Side-chain substitutions in an antibody Fv against MazF3

The antibody covered a surface of the endoribonuclease MazF3 formed by a strand and loop near the N-terminus, a neighbouring loop, and a short helix with its flanking residues. This surface mixed small hydrophobic patches with acidic and basic side chains.

Target sequence: MRPIHIAQLDKARPVLILTREVVRPHLTNVTVAPITTTVRGLATEVPVDAVNGLNQPSVVSCDNTQTIPVCDLGRQIGYLLASQEPALAEAIGNAFDLDWVVA

Starting design: VH: QVQLVQSGAEVKKPGASVKVSCKAFGYTFTGYKMHWVRQAPGQGLEWVGWIHIYNGDTNYAQKFQGRVTMTRDTSISTAYMELSRLRSDDTAVYYCARENPEYMYFGIWGQGTMVTVSS VL: DIQMTQSPSSVSASVGDRVTIACRASESIEDFVNWYQQRPGKAPQLLIYAASNLYSGVPSRFSGSGSGTDFTLTINSLQPEDFATYYCQQTLSTRVTFGGGTKLEIK

Predicted complex (target, then binder):
């Protein structure tokens, strides 16, 4: 399950870790998607809530991914569930305009 | 032992510059942000800014923007704060403090450096 | 920037008293509040982090509470060594701010 942490961006905000967990201990930077209570209803958003460790209904904003230094990554507050991974994959695909050709 | 050791007291005239050092011991210097906080005599704590030790990025309080420069030398585990165009109201004790990344608290402080600006 | 308003500016109390110090943020800062003690001539020392967590080695007579905009530091059974100035700090923003301080004087 992907961890959700607090990260020090412009303010302390929840973020979803996008960087693969197996390599994270070896890196000095980590790529994250911010989590916000401002829901826009975009195909690039993934709903998250108290089950994931958030105090309010929120969305992972895949349009606003960023890479931050590990020293800006704060405490873990929750997880994205394995059942939510397909929605994340779709949101990322939409955010980067990825095309799939199924043979 | 984790500690921060600062350079000694400075006396400066108005218009001069001062550069305060903060040497880190007992931890991985590049793993943390360093903050600078000042305190004028009889006054409260005033945040000056921070530096990311690993990449050198900085963030300064608006009142110091354009007059303060924070740097570091990772080869000697030392952070620096330079304040230019000094005024009498810059007279203060200047502290360095290490930020805990998990909870953003300042758990480790330097002993402070008194900077006196007088004509 | 987020302002932290601390009250009272000073308080005089006796050993054994319960003392409360208040801190108010200009906007919600959730639980991103730390409390520091500063004895005369010394650097500040951390007491409480994330509004209510006691830092290692801090006596249990210290406690913190609050969330959002209103926060309190409480000292139960005041001791002579608690004579100091106390500061709150917000860290929701990377542009850190401190409260104005509360000087605690022992009668």
């Amino acid at each position: 399950m992907r961890p959700i942490h607090i990260a020090q961006l412009d303010k302390a905000r929840p973020v979803l870790i996008l960087t693969r967990e197996v390599v994270r201990p070896h890196l000095t930077n980590v790529t994250v998607a911010p989590i916000t209570t401002t829901v826009r209803g975009l195909a690039t958003e993934v709903p998250v809530d108290a089950v994931n460790g958030l105090n309010q209904p929120s969305v992972v904003s895949c349009d606003n991914t960023q890479t931050i230094p590990v020293c800006d990554l704060g405490r873990q507050i929750g997880y994205l569930l394995a059942s939510q991974e397909p929605a994340l994959a779709e949101a990322i695909g939409n955010a980067f305009d990825l095309d799939w050709v199924v043979a | 032992q984790v500690q921060l050791v600062q350079s000694g007291a400075e006396v400066k005239k108005p218009g001069a510059s001062v550069k305060v050092s903060c040497k880190a011991f007992g931890y991985t210097f590049t793993g943390y942000k360093m903050h600078w906080v000042r305190q004028a005599p009889g006054q409260g704590l005033e945040w000056v800014g921070w530096i990311h030790i690993y990449n050198g990025d900085t963030n300064y309080a608006q009142k110091f923007q354009g007059r303060v420069t924070m740097t570091r030398d990772t080869s000697i585990s030392t952070a620096y704060m330079e304040l230019s165009r000094l005024r009498s109201d810059d007279t203060a004790v200047y502290y360095c403090a290490r930020e805990n990344p998990e909870y953003m608290y300042f758990g480790i402080w330097g002993q402070g450096t008194m900077v006196t600006v007088s004509s | 920037d987020i302002q932290m308003t601390q009250s009272p500016s000073s308080v005089s109390a006796s050993v054994g008293d319960r003392v409360t110090i208040a801190c108010r943020a200009s906007e919600s800062i959730e639980d991103f509040v730390n409390w520091y003690q500063q004895r005369p001539g010394k650097a500040p020392q951390l007491l409480i982090y994330a509004a209510s967590n006691l830092y290692s080695g801090v006596p249990s007579r210290f406690s913190g509470s609050g969330s959002g905009t209103d926060f309190t530091l409480t000292i139960n059974s005041l001791q002579p060594e608690d004579f100091a100035t106390y500061y709150c700090q917000q860290t929701l923003s990377t542009r850190v701010t401190f409260g104005g301080g509360t000087k605690l004087e022992i009668k």

Residues are numbered sequentially along each chain, not by an antibody scheme. Binder residues are marked VH or VL, and unmarked residues belong to the target. All structures and binding effects were computed, not measured.

The first variant carried VL L92F in CDR-L3, where leucine lay against K11 and shared a backbone hydrogen bond with A12. It outperformed the starting design in silico and became the running best. Phenylalanine kept both contacts and also packed against A12, while VL T94 gained packing and a backbone hydrogen bond with D10. The broad ring probably seated the whole loop better.

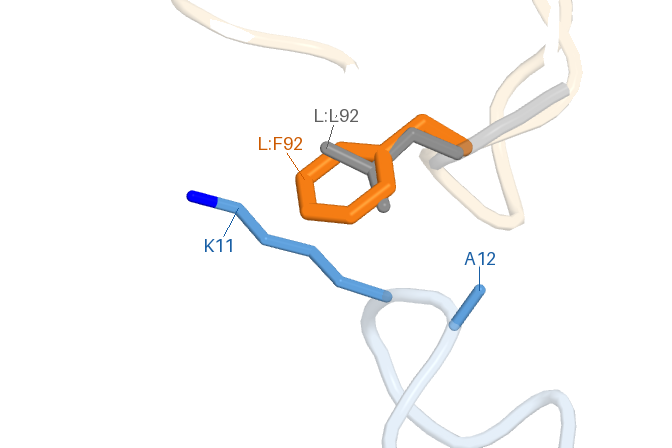
VL L92F is shown beside K11 and A12, with the old side chain gray, the new one orange and target residues blue. Throughout, dashed lines are the polar contacts of just the one model drawn; the discussion ignores those that don't recur across predictions.

VH Y103N and VL S93N were tested together. The tyrosine had rested on R75, and the serine had only grazed Q8, D10 and K11. Predicted binding was essentially unchanged, and neither substitution was kept. Both asparagines made marginal contacts, and VL T94 left Q8. A new hydrogen bond from VH K33 to Q8 may have offset the lost packing.

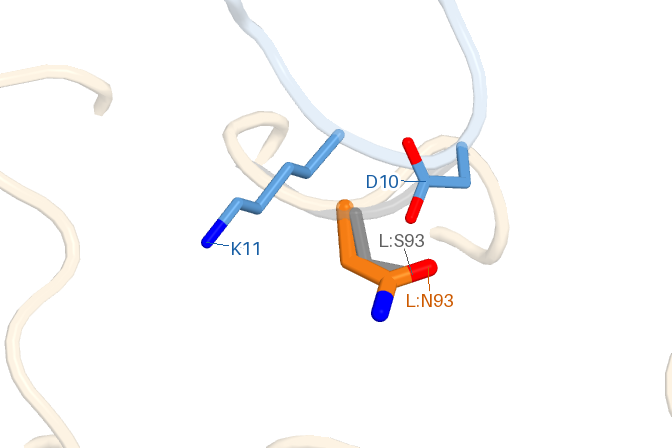
VL S93N is shown with D10 and K11.

VH P101W replaced a CDR-H3 proline that sat against C71. The modelled interface deteriorated. Tryptophan lay on G74 instead, and Q8 exchanged its contacts with VL T91 and VL T94 for hydrogen bonds to VH K33 and VH E99. The bulky indole seemed to disturb contacts well beyond its own site.

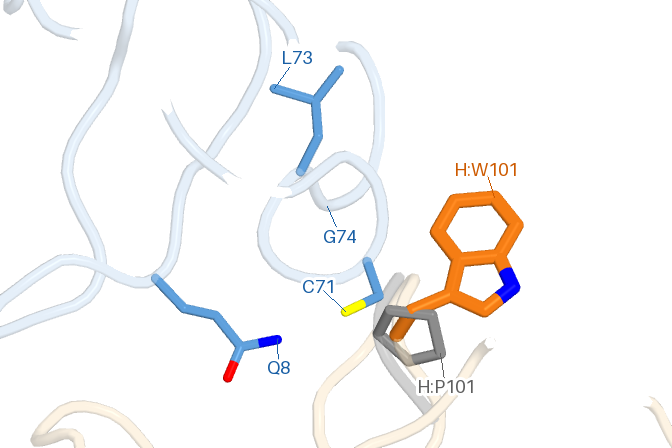
VH P101W is shown with Q8, C71, L73 and G74.

The next variant combined VL S93D and VL T94K. The serine had skimmed Q8, D10 and K11, while the threonine had packed against Q8 and D10 and bonded to the D10 backbone. The pair was predicted to boost binding and joined the running best. Aspartate formed a salt bridge with K11 and lysine preserved the threonine's contacts, although VH H52 left P69. The new charge pair was a plausible cause, but this variant could not separate the two substitutions.

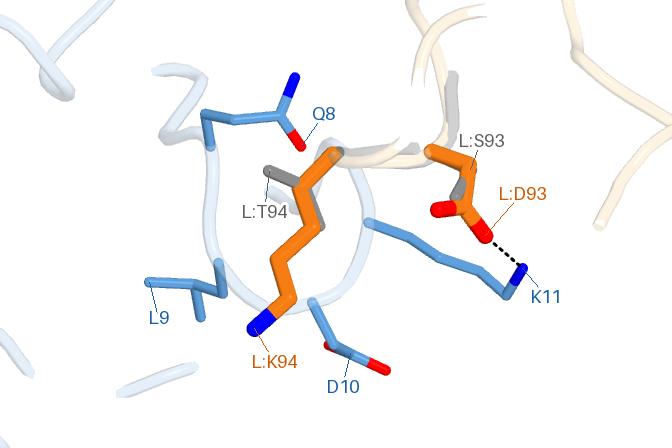
VL S93D and VL T94K are shown with Q8, L9, D10 and K11.

VL F92Y added a hydroxyl to the ring covering K11 and A12. The variant performed about equally in silico, so phenylalanine stayed. Tyrosine made the same contacts, suggesting that the ring did the work and the hydroxyl was merely tolerated.

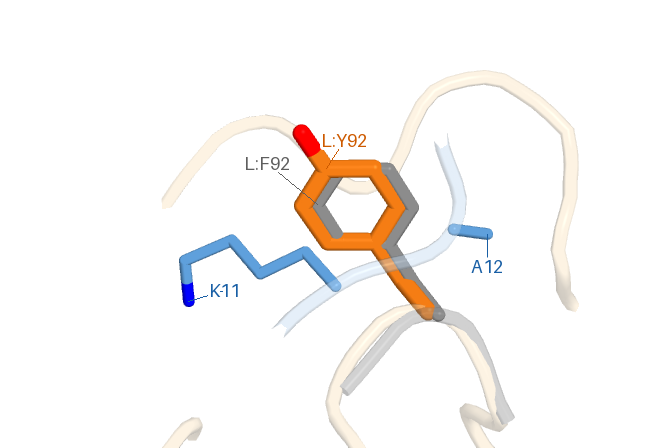
VL F92Y is shown with K11 and A12.

In CDR-H1, VH K33M replaced the lysine that formed a salt bridge with D72. This variant was predicted to bind far more weakly. Methionine only brushed Q8 and D72, VH H52 lost its packing on D72, and VL T91 lost its bond to Q8. Because methionine resembles lysine in length but is neutral, the missing charge was the likely cause.

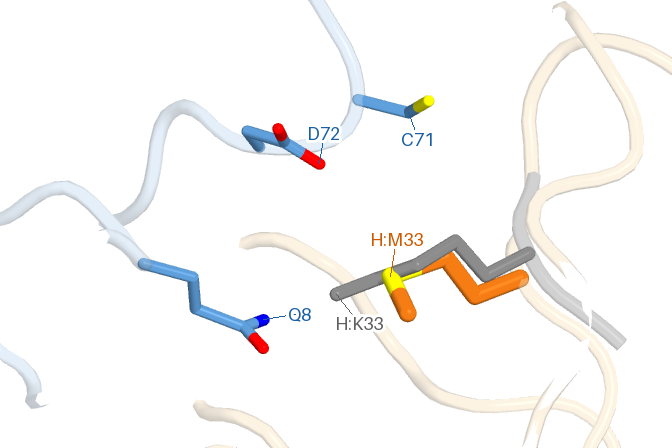
VH K33M is shown with Q8, C71 and D72.

VH Y54M was paired with VL T91L. The tyrosine had touched T28, P69 and C71 and hydrogen-bonded to N29, and the threonine's backbone had bonded to Q8. The combination underperformed in silico. Methionine retained only T28, and leucine made no lasting contact. The VL D93 salt bridge to K11 and the VL K94 backbone bond to D10 also disappeared. Either substitution could have contributed.

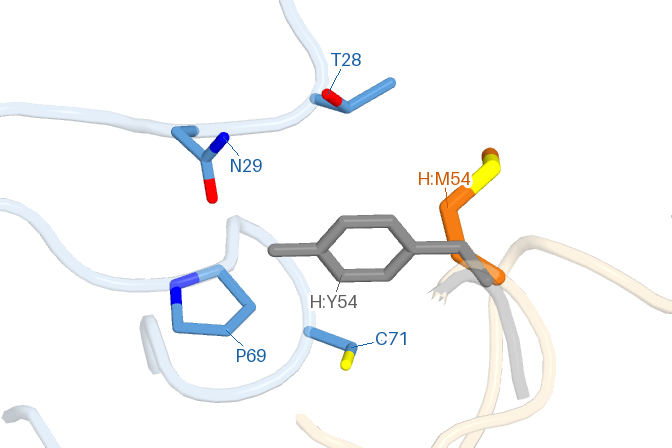
VH Y54M is shown with T28, N29, P69 and C71.

Another double variant, VL F32R with VL D93P, replaced the ring lying on I6 and A12 and the aspartate paired with K11. It was predicted to destabilize the complex greatly. The antibody could not be placed reliably on the target, so its new contacts were unknown. In principle, arginine would bring charge to a hydrophobic patch, while proline would remove a salt bridge and constrain the loop.

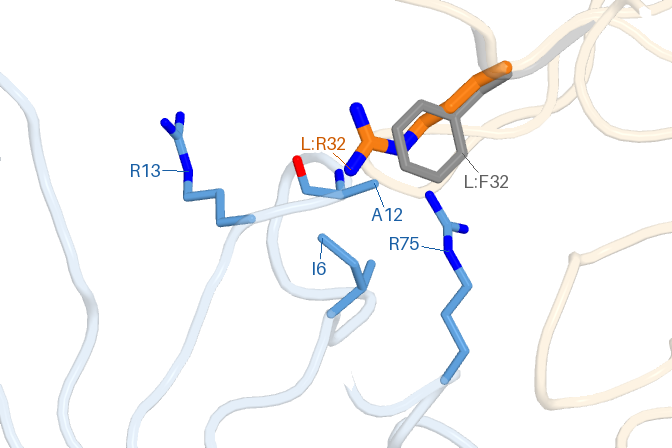
VL F32R is shown with I6, A12, R13 and R75, with the variant laid onto the earlier design's pose.

VL F92R exchanged the ring on K11 and A12 for a long, basic side chain. The modelled interface deteriorated sharply. Arginine still packed against and hydrogen-bonded to A12, but it lost K11 and approached the positive charge of R13. Repulsion probably compounded the loss of aromatic packing.

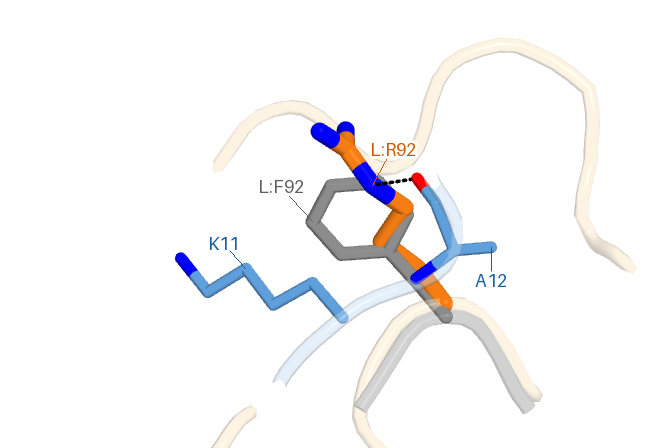
VL F92R is shown with K11 and A12.

VH P101D altered a proline that now made only glancing contact with C71, L73 and G74. The substitution was predicted to diminish binding. Aspartate still grazed L73 and G74, so the contacts explained little. Given the tryptophan result as well, proline may have served mainly to hold CDR-H3 in shape.

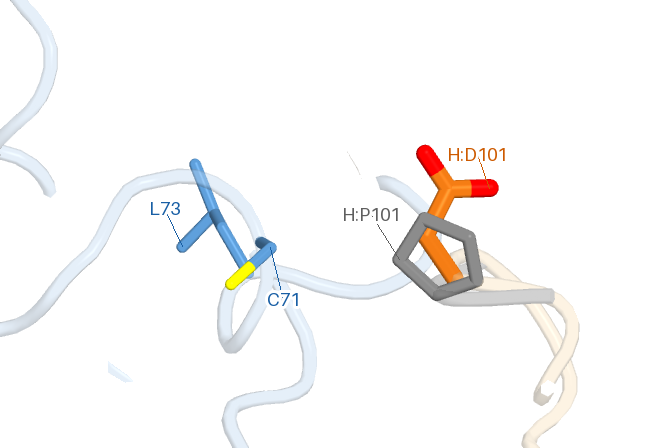
VH P101D is shown with C71 and L73.

VL F92V put a small, branched side chain in place of the ring over K11 and A12. It underperformed by a wide margin in silico. The backbone bond to A12 survived, but the packing vanished, along with the neighbouring VL D93 salt bridge. Hydrophobicity alone was apparently insufficient without the reach to cover K11.

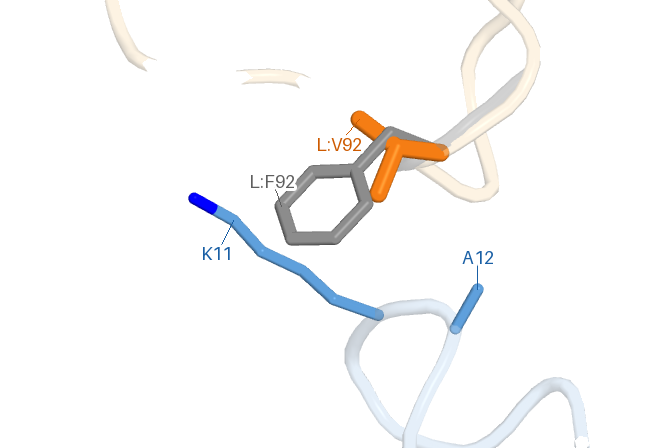
VL F92V is shown with K11 and A12.

VH K33R exchanged the lysine paired with D72 for another basic residue. The variant was predicted to bind more weakly. Arginine kept the salt bridge and both packed against and hydrogen-bonded to Q8, but VL T91 and VL K94 lost their own contacts with Q8. Retaining the charge seemed to limit the cost relative to methionine, while the larger group probably crowded this site.

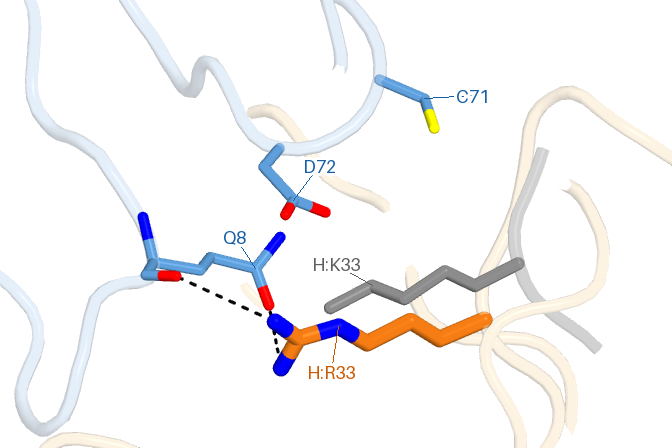
VH K33R is shown with Q8, C71 and D72.

In CDR-H2, VH Y54V replaced the tyrosine that contacted T28, N29, P69 and C71. The modelled interface improved, and valine entered the running best. It packed against T28 alone, so the contacts did not account for the gain. A compact, beta-branched residue may simply have suited the loop better.

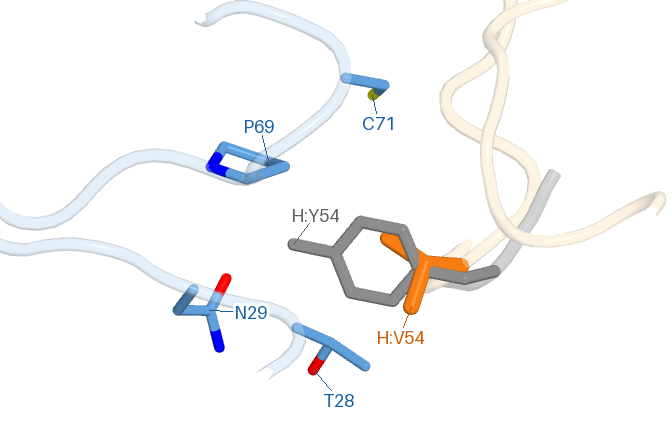
VH Y54V is shown with T28, N29, P69 and C71.

VL T91L was then tested alone, at the threonine whose backbone bonded to Q8. It was predicted to destabilize the complex. Leucine found no stable partner, K11 lost its salt bridges to VL E27 and VL D93, and the VL K94 backbone bond to D10 broke. New bonds from VH K33 and VH E99 to Q8 did not make up the difference. The larger side chain probably displaced CDR-L3, as it may have done when paired with VH Y54M.

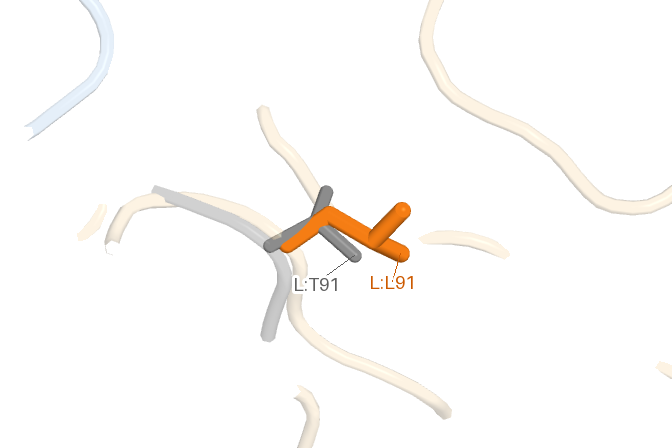
VL T91L is shown with no target residue near enough to be drawn.

VH Y103L and VH M104T changed adjacent CDR-H3 residues, the tyrosine lying on R75 and the methionine on A7 and Q8. Together they were predicted to diminish binding severely. Leucine had no persistent contact, threonine reached only Q8, and VL K94 left Q8. The lost packing apparently outweighed gains elsewhere, including a salt bridge from VL D31 to R75, though the cost could not be assigned to either substitution alone.

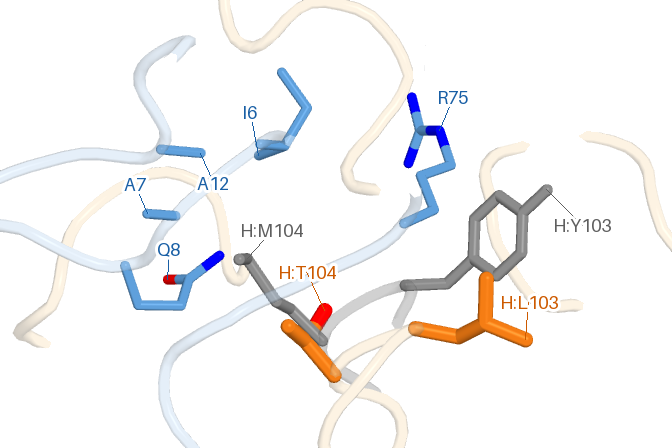
VH Y103L and VH M104T are shown with I6, A7, Q8, A12 and R75.

As a single substitution, VL F32R replaced the CDR-L1 ring resting on I6 and A12. It underperformed in silico. Arginine kept A12 but lost I6 and came close to R75, where like charges probably repelled. The setback was smaller than in the variant that also carried VL D93P, suggesting that proline had added its own penalty.

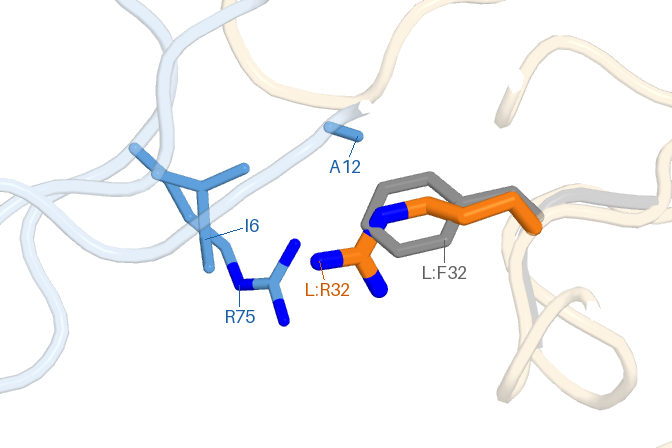
VL F32R is shown with I6, A12 and R75.

VL D93N replaced the aspartate paired with K11 by a neutral residue of similar shape. The variant was predicted to bind more weakly. Asparagine merely lay against K11, the VL E27 salt bridge to K11 was lost, and VL K94 gave up Q8 and its backbone bond to D10 while gaining L9. This supported a role for the negative charge in anchoring the loop.

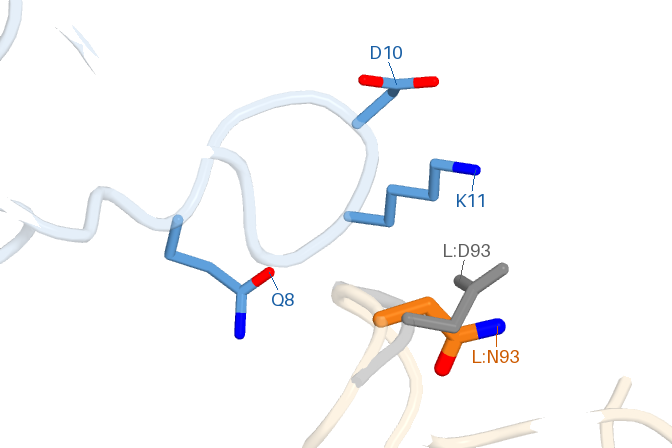
VL D93N is shown with Q8, D10 and K11.

The best design overall carried VH Y54V, VL L92F, VL S93D and VL T94K. It was predicted to bind far more tightly than the starting design, and its interface was modelled with confidence.

Final design: VH: QVQLVQSGAEVKKPGASVKVSCKAFGYTFTGYKMHWVRQAPGQGLEWVGWIHIVNGDTNYAQKFQGRVTMTRDTSISTAYMELSRLRSDDTAVYYCARENPEYMYFGIWGQGTMVTVSS VL: DIQMTQSPSSVSASVGDRVTIACRASESIEDFVNWYQQRPGKAPQLLIYAASNLYSGVPSRFSGSGSGTDFTLTINSLQPEDFATYYCQQTFDKRVTFGGGTKLEIK

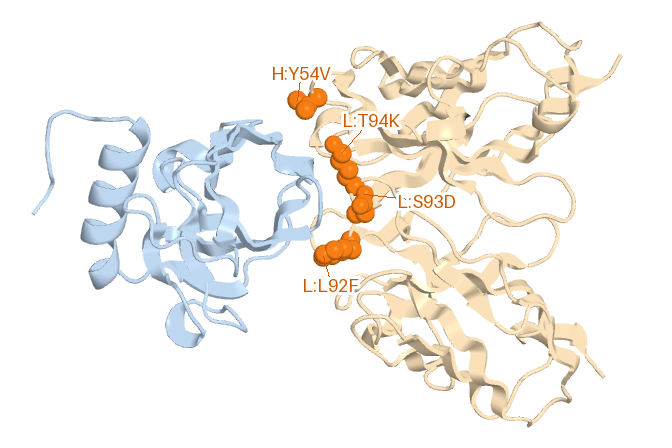
The final complex is shown with the target pale blue, the binder pale orange and the side chains that differ from the start as orange spheres.

On the target's N-terminal strand and loop, the predictions favored an aromatic ring at VL 92 over K11 and A12, aspartate at VL 93 facing K11, and phenylalanine at VL 32 on I6 and A12. These were supported by backbone bonds from VL T91 to Q8, VL F92 to A12 and VL K94 to D10. In the heavy chain, they favored lysine at VH 33 opposite D72, a compact valine at VH 54 on T28, and proline at VH 101, with VH Y103 on R75 and VH M104 on A7 and Q8 best not shortened together. They disfavored arginine at VL 32 or VL 92 near the target's own arginines, removal of the charge at VH 33 or VL 93, a small side chain at VL 92, and extra bulk at VL 91 or VH 33.